A nanobody against a Flavobacterium nucleotidyltransferase domain

The surface this nanobody covers brings together the two ends of the target chain. On one side lie the N-terminal tail and a helix bearing both charged and hydrophobic side chains; on the other lie the C-terminal strand and part of another strand. The target is a polymerase beta nucleotidyltransferase domain-containing protein from Flavobacterium. None of these binders has been made or tested, and all structures and binding effects are computed.

Target sequence: MLSKSQLHIIIETLKPYHPKKIGLFGSVARNEENIESDIDILFSLHKPIGLFTLSKIHFELEEKLHRKVDLISENGLNKFIKEKVLKEVRYFYEN

Starting nanobody: DVQLVESGGGLVQPGGSLRLSCAASGRTSGIYLSGWFRQAPGKEREFVVAIFKGGIIVDAVSLEGRFTISRDNAKNTVYLQINSLRPEDTAVYYCASTLQRYVDWFDEPEGYDYWGQGTLVTVSS

The predicted pose of the binder on its target:
């Protein structure tokens, strides 16, 4: 479970890049998180961004959330884990 | 075209617990976000907790986890479990929902299109 301020940070940080979907997976999506748990974010955008921009977003999220973040594009999912992640992901933004 | 009806309010003692229900009817399959708000006398309506269609839960940090939302999709019903009740929890509790998939203001009343009539919770000694 995330606080409302954490959820706002995620949405506002990704919003300039025109997200199609934003969701959580991993321990936070399963309500098994603790203070040391990573925040695993799955996203898709209406148009692609480069790795430099992705790194910038990743850094900004970790700074604002004060937690480690796994920021993963749906298009970048390994095909061997894609089915598991997509089954578990919980979206909180779809546009 | 979505109707929401709250129930379960009443008089409780401090330290007690209460479970509120919010039954939805109409176009319930389109509900993307369901939430609970409360309004104490003389105050503005305040966000309590919400659940997204995908199961993500967001709460007001100031409530210290005493308020738990859950959902029964088969019954189109959302629940609010209120624990360790305090006199300051006395309020009318409203459930709300929206069909909008793009909800920037999930913790603001303006983000919700449909509202119940409210159910009163009174906490007294």
């Amino acid at each position: 479970m995330l606080s409302k301020s954490q959820l706002h940070i995620i949405i506002e940080t990704l919003k300039p890049y025109h997200p199609k979907k934003i969701g959580l997976f991993g321990s936070v999506a399963r309500n098994e998180e603790n203070i040391e748990s990573d925040i695993d974010i799955l996203f898709s955008l209406h148009k692609p961004i480069g790795l430099f921009t992705l790194s910038k977003i990743h850094f900004e999220l970790e700074e604002k959330l004060h937690r480690k973040v796994d920021l993963i594009s749906e298009n970048g999912l390994n095909k061997f884990i894609k089915e598991k992640v997509l089954k578990e992901v919980r979206y909180f933004y779809e546009n | 075209d979505v109707q929401l009806v709250e129930s379960g309010g009443g008089l409780v003692q401090p330290g007690g617990s209460l479970r509120l229900s919010c039954a939805a009817s109409g176009r319930t399959s389109g509900i993307y976000l369901s939430g609970w708000f409360r309004q104490a006398p003389g105050k503005e309506r305040e966000f309590v907790v919400a659940i997204f269609k995908g199961g993500i839960i967001v709460d007001a940090v100031s409530l210290e986890g005493r308020f738990t939302i859950s959902r029964d999709n088969a019954k189109n019903t959302v629940y609010l479990q209120i624990n360790s009740l305090r006199p300051e929890d006395t309020a009318v509790y409203y459930c709300a929902s929206t069909l909008q998939r793009y909800v920037d203001w999930f913790d603001e009343p303006e983000g919700y299109d449909y509202w119940g009539q409210g159910t009163l919770v009174t906490v007294s000694s």

Numbering runs sequentially along each chain and follows no antibody scheme. The nanobody's binding loops are CDR1, CDR2 and CDR3. Each variant is compared with the working design, meaning the best one so far.

1. I57G, in CDR2, is likely a wash. Ile57 rests against target Met1, whereas glycine only grazes Met1 and Leu2. Elsewhere, binder Asp104 gains packing against target Lys15, and binder Tyr32 loses contact with target Phe92. The isoleucine side chain appears dispensable, but the starting sequence remains the working design.

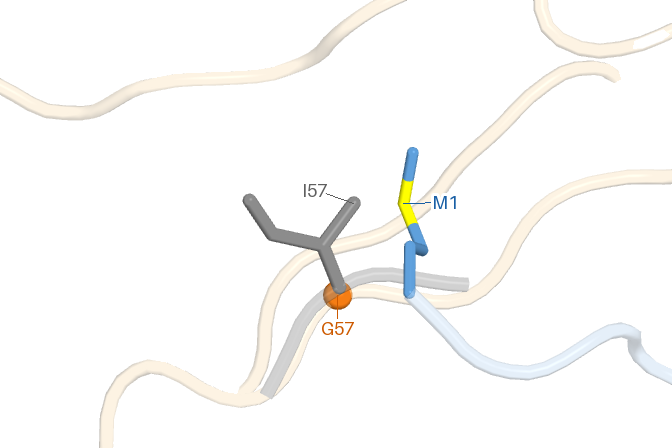
I57G beside target Met1, with the old side chain in gray, the new residue in orange and the target in blue. In every panel, a dashed line is a polar contact in that particular model; some don't hold up in repeat predictions, and the text doesn't count them.

2. Through I57K, at the same position, the binder's predicted affinity rises. Lysine lies against target Met1 as isoleucine does, presumably using the hydrocarbon part of its side chain, and binder Tyr32 again loses contact with target Phe92. These contacts do not explain the gain. I57K enters the working design.

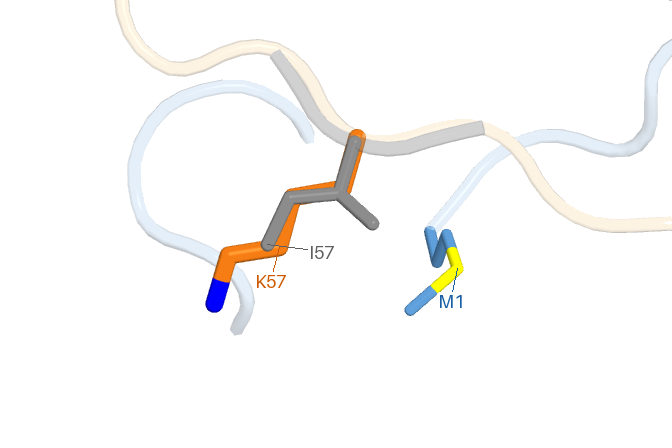
I57K beside target Met1.

3. For D107Y, in CDR3, the computed verdict is strongly unfavorable. Asp107 sits against the target helix, forming a salt bridge with Lys4 and a hydrogen bond to His8. With tyrosine, the binder cannot be placed reliably, so its new contacts are unknown. Lost charge and added bulk are both plausible causes.

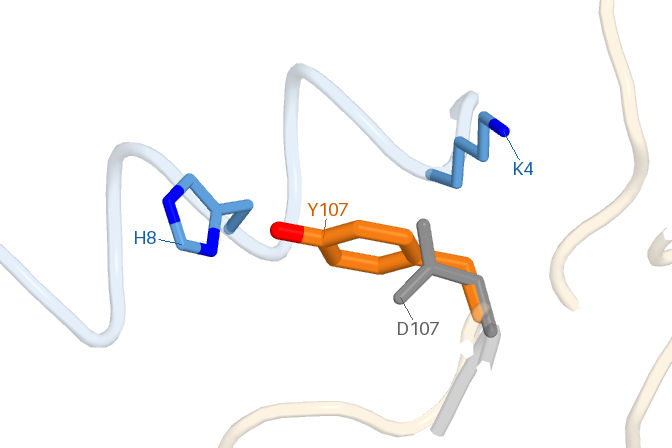
D107Y with target Lys4 and His8.

4. The expected effect of I56V, in CDR2, is that binding gets neither stronger nor weaker. Valine touches the same target strand residues as isoleucine: Leu24, Arg90 and Phe92. This patch seems to accept a branched hydrophobic side chain one carbon smaller. The working design keeps Ile56.

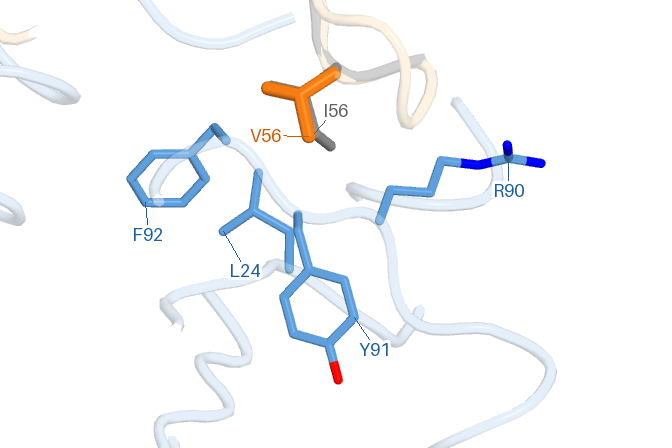
I56V with target Leu24, Arg90, Tyr91 and Phe92.

5. With R101M, in CDR3, predicted binding worsens greatly. Arg101 forms a salt bridge with Glu94 on the target's last strand. Methionine is also long and flexible but has no charge, and the variant yields no dependable binding geometry. The charge pair probably matters, and Arg101 stays.

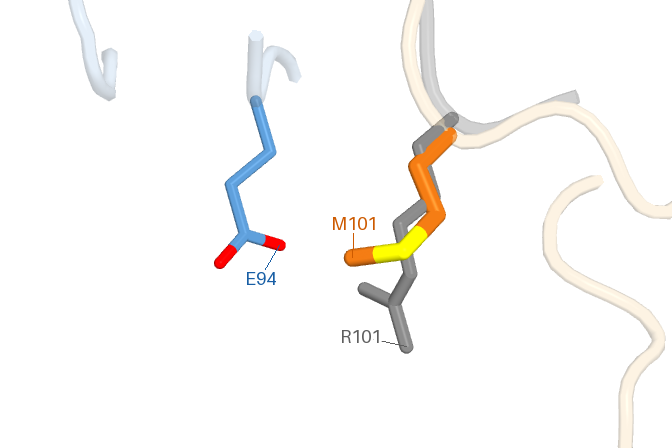
R101M beside target Glu94.

6. Should V58Q be adopted in CDR2, the target is expected to be held far more weakly. Val58 nestles against target Ser3, Lys4 and Leu7, where the helix begins. The variant's placement is uncertain, but glutamine may be too long and polar for a space that suits a compact hydrophobic group.

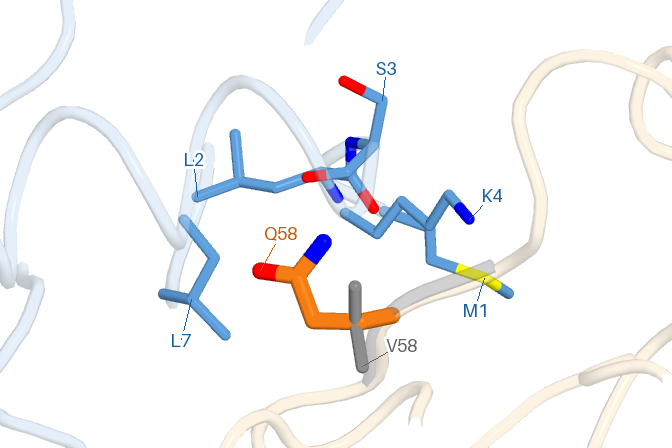
V58Q laid onto the earlier design's pose, near target Ser3, Lys4 and Leu7.

7. I56F is likely a major setback. Isoleucine fits against target Leu24, Arg90 and Phe92, while phenylalanine leaves the modelled complex unresolved. Since valine is tolerated here, hydrophobicity alone seems insufficient: the aromatic ring is probably too large or poorly shaped for this patch.

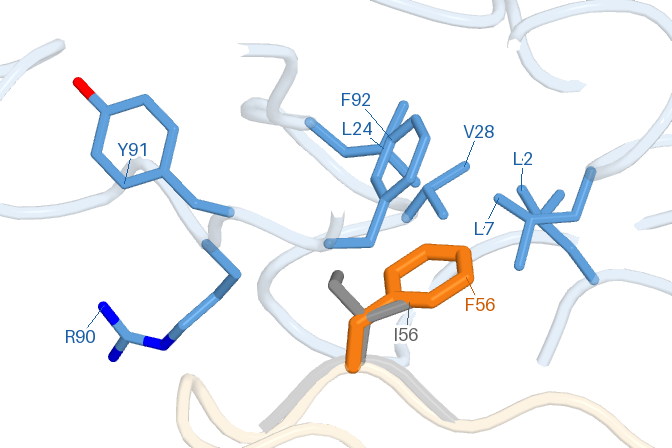
I56F laid onto the earlier design's pose, among target residues including Leu7, Leu24, Arg90 and Phe92.

8. When F52L modifies CDR2, computed affinity falls sharply. Phe52 spans both parts of the site, touching target Leu7 on the helix and Phe92 on the strand. No trustworthy arrangement emerges with leucine, which may lack the reach and flat face needed to join them.

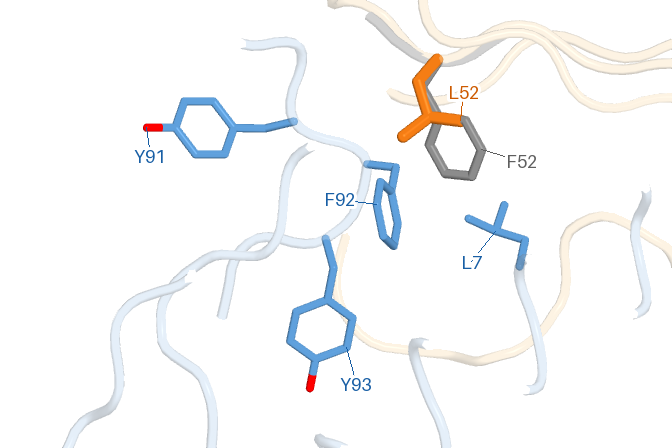
F52L laid onto the earlier design's pose, with target Leu7, Tyr91, Phe92 and Tyr93.

9. For I56S, the predicted verdict is very unfavorable. Small, polar serine would offer little to replace isoleucine's contact with target Leu24, Arg90 and Phe92, and the variant has no well-defined position on the target. Taken together, the changes at position 56 suggest a need for a medium-sized aliphatic side chain.

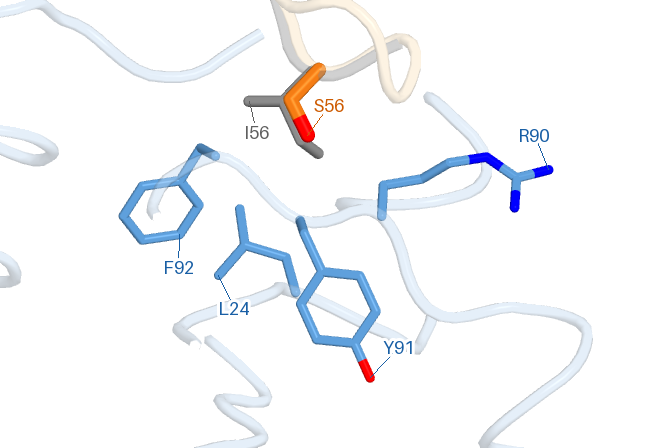
I56S laid onto the earlier design's pose, with target Leu24, Arg90, Tyr91 and Phe92.

10. The predicted effect of D107W is that binding gets much weaker. Tryptophan cannot reproduce aspartate's salt bridge to target Lys4, and whether it reaches target His8 is unknown because the complex is uncertain. Like tyrosine, it alters size and charge at once, so neither variant separates those effects.

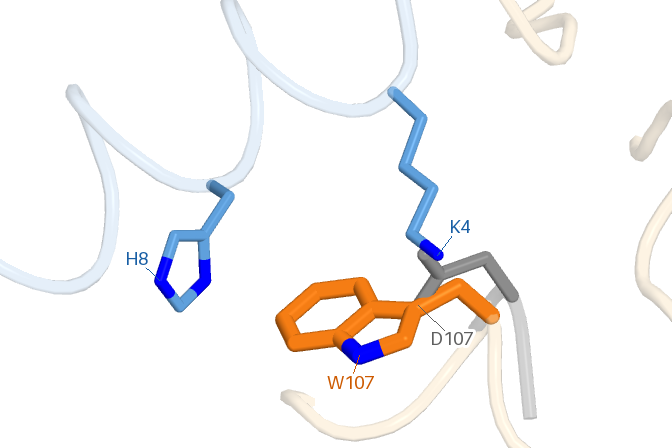
D107W with target Lys4 and His8.

11. As a consequence of G54P, in CDR2, modelled binding worsens. The backbone of Gly54 makes a hydrogen bond to target Arg90, whereas the proline variant cannot be positioned with confidence. Proline restricts backbone angles and lacks an amide hydrogen, so it may disturb the loop shape behind that bond.

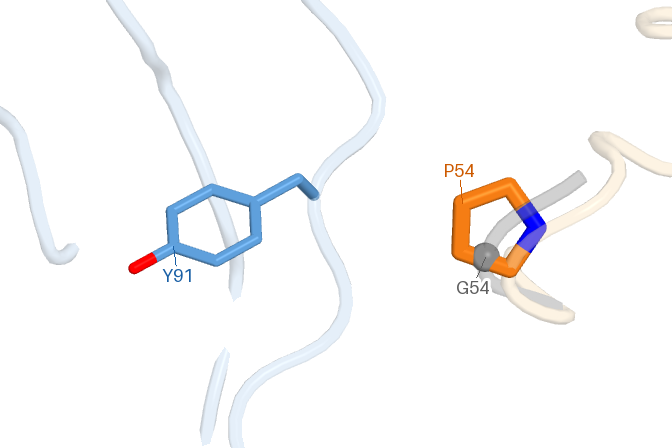
G54P near target Tyr91.

12. Should Y32I be adopted in CDR1, the predicted hold on the target becomes far weaker. In the working design, Tyr32 makes a hydrogen bond to the backbone of target Tyr93. The new contacts are unclear, but isoleucine is shorter and has no hydroxyl, which probably costs this link to the strand.

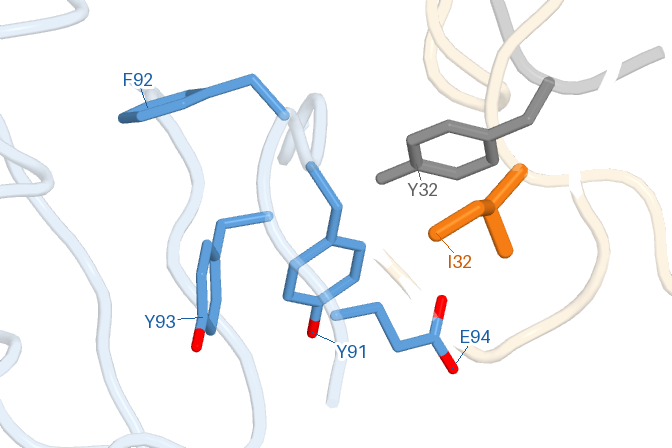
Y32I beside target residues Tyr91 through Glu94.

13. F106K, in CDR3, is likely a severe setback. Phe106 covers target Lys4, Leu7, His8 and Ile11 along one face of the helix. The lysine variant finds no convincing fit. It presumably gives up that broad nonpolar contact while bringing a positive charge near target Lys4.

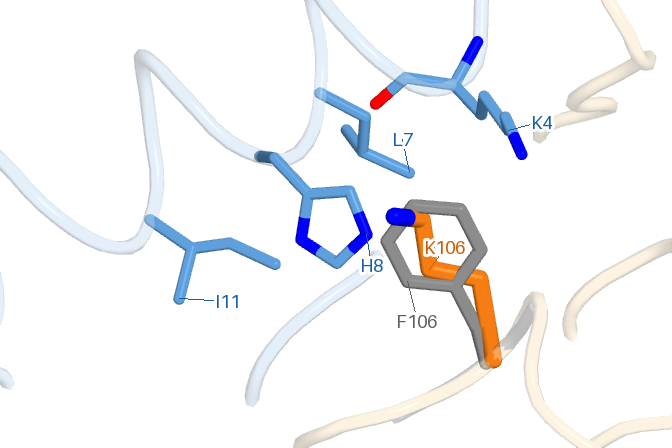
F106K laid onto the earlier design's pose, with target Lys4, Leu7, His8 and Ile11.

14. Through Y102A, in CDR3, predicted affinity rises substantially. Tyr102 touches only target Asn95 in the working design, yet the smaller alanine touches both Tyr93 and Asn95. Binder Tyr32 also regains target Phe92 and adds a hydrogen bond to target Glu94, against which binder Arg101 now rests. Removing the ring may let neighboring residues settle closer to the strand. Y102A joins I57K in the working design.

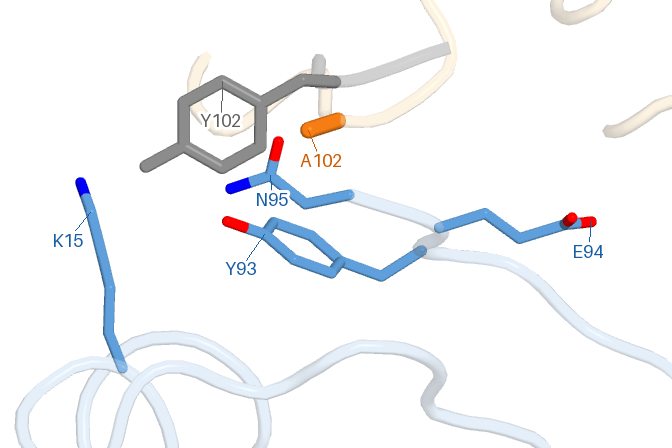
Y102A with target Lys15, Tyr93, Glu94 and Asn95.

15. Turning to D104A, in CDR3, the computed verdict is heavily unfavorable. Asp104 lies against target Lys15 and forms a salt bridge with it, but also sits near the like charge of target Glu12. Alanine removes both attraction and repulsion, and leaves the binder's placement in doubt. The salt bridge apparently outweighs the repulsion, and Asp104 stays.

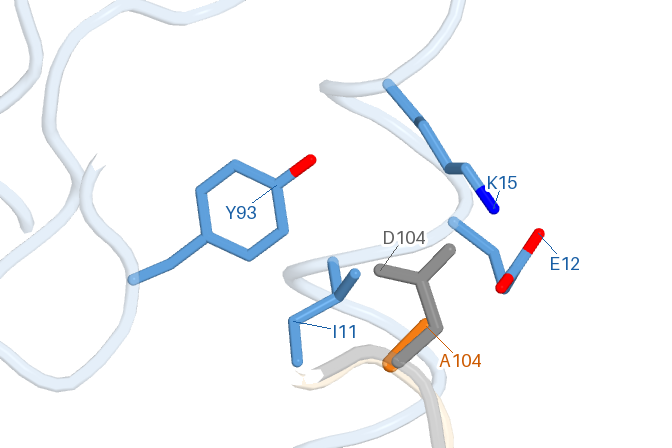
D104A laid onto the earlier design's pose, with target Ile11, Glu12, Lys15 and Tyr93.

16. The predicted effect of W105D, also in CDR3, is that binding gets stronger. Neither tryptophan nor aspartate makes lasting contact with the target, although binder framework residue Val49 now meets target Met1. An indirect effect on loop shape or charge is possible, but the contacts do not settle the cause. W105D is carried forward.

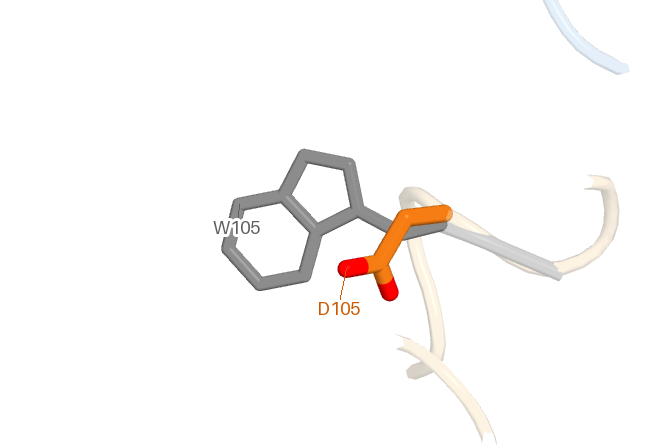
W105D, with no target residue close enough to be drawn.

17. With Y32V, predicted binding worsens drastically. Tyr32 now lies against target Phe92 and Glu94, with hydrogen bonds to Glu94 and the backbone of Tyr93. Valine gives no reliable complex. As with isoleucine, an aliphatic side chain seems unable to replace the ring and its hydroxyl.

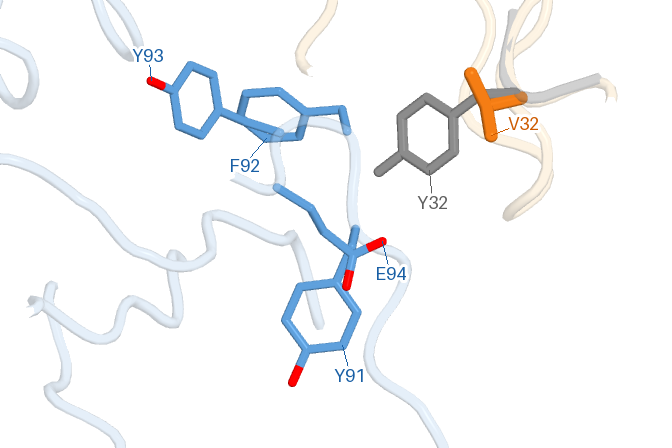
Y32V beside target residues Tyr91 through Glu94.

18. Should D107N be adopted, the target is expected to be held much more weakly. Asparagine keeps aspartate's packing against target Lys4 and His8 and the hydrogen bond to His8, but loses the salt bridge to Lys4. Because size hardly differs, this points to negative charge as the key property, which also fits the tyrosine and tryptophan results. Asp107 stays.

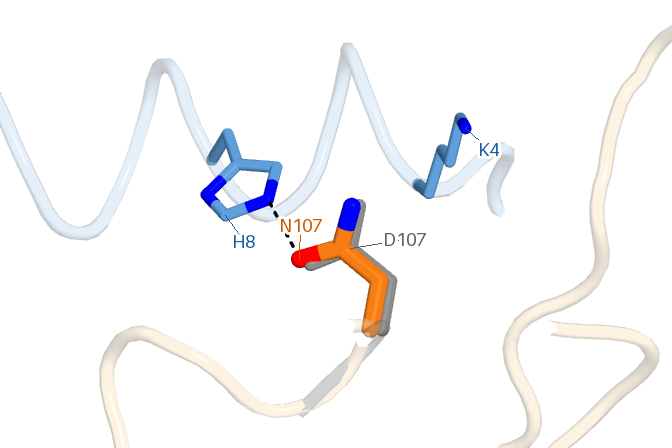
D107N with target Lys4 and His8.

The best design overall is I57K/Y102A/W105D. It is predicted to bind far better than the starting nanobody, and its interface is modelled with confidence.

Final sequence: DVQLVESGGGLVQPGGSLRLSCAASGRTSGIYLSGWFRQAPGKEREFVVAIFKGGIKVDAVSLEGRFTISRDNAKNTVYLQINSLRPEDTAVYYCASTLQRAVDDFDEPEGYDYWGQGTLVTVSS

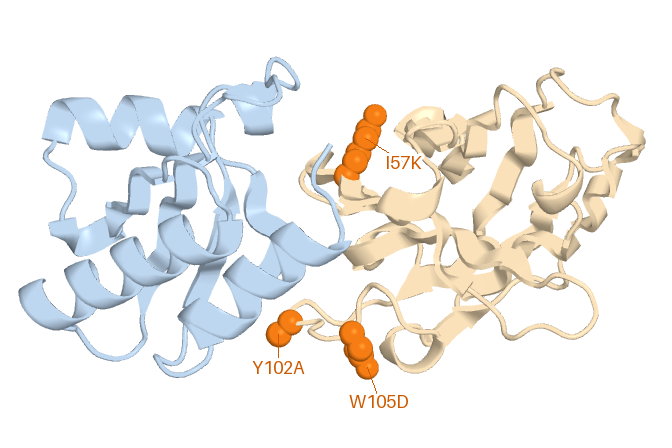
The final complex, with the target in pale blue, the binder in pale orange and the side chains of I57K/Y102A/W105D as orange spheres.

Along the target helix, the predictions favor a binder with aromatic Phe106 flanked by two acids: Asp104 for target Lys15 and Asp107 for target Lys4. Along the target's last strand, they favor binder Tyr32 for hydrogen bonding, positive Arg101 opposite target Glu94, and a small alanine at position 102. In CDR2, they favor aromatic Phe52, flexible Gly54, compact Val58, and isoleucine or valine at 56. Lysine at 57 and aspartate at 105 are also preferred, for less evident reasons. The changes to avoid, by these predictions, are those that neutralize the salt bridges, remove the rings at 32, 52 or 106, put proline at 54, or place oversized or polar side chains at 56 and 58.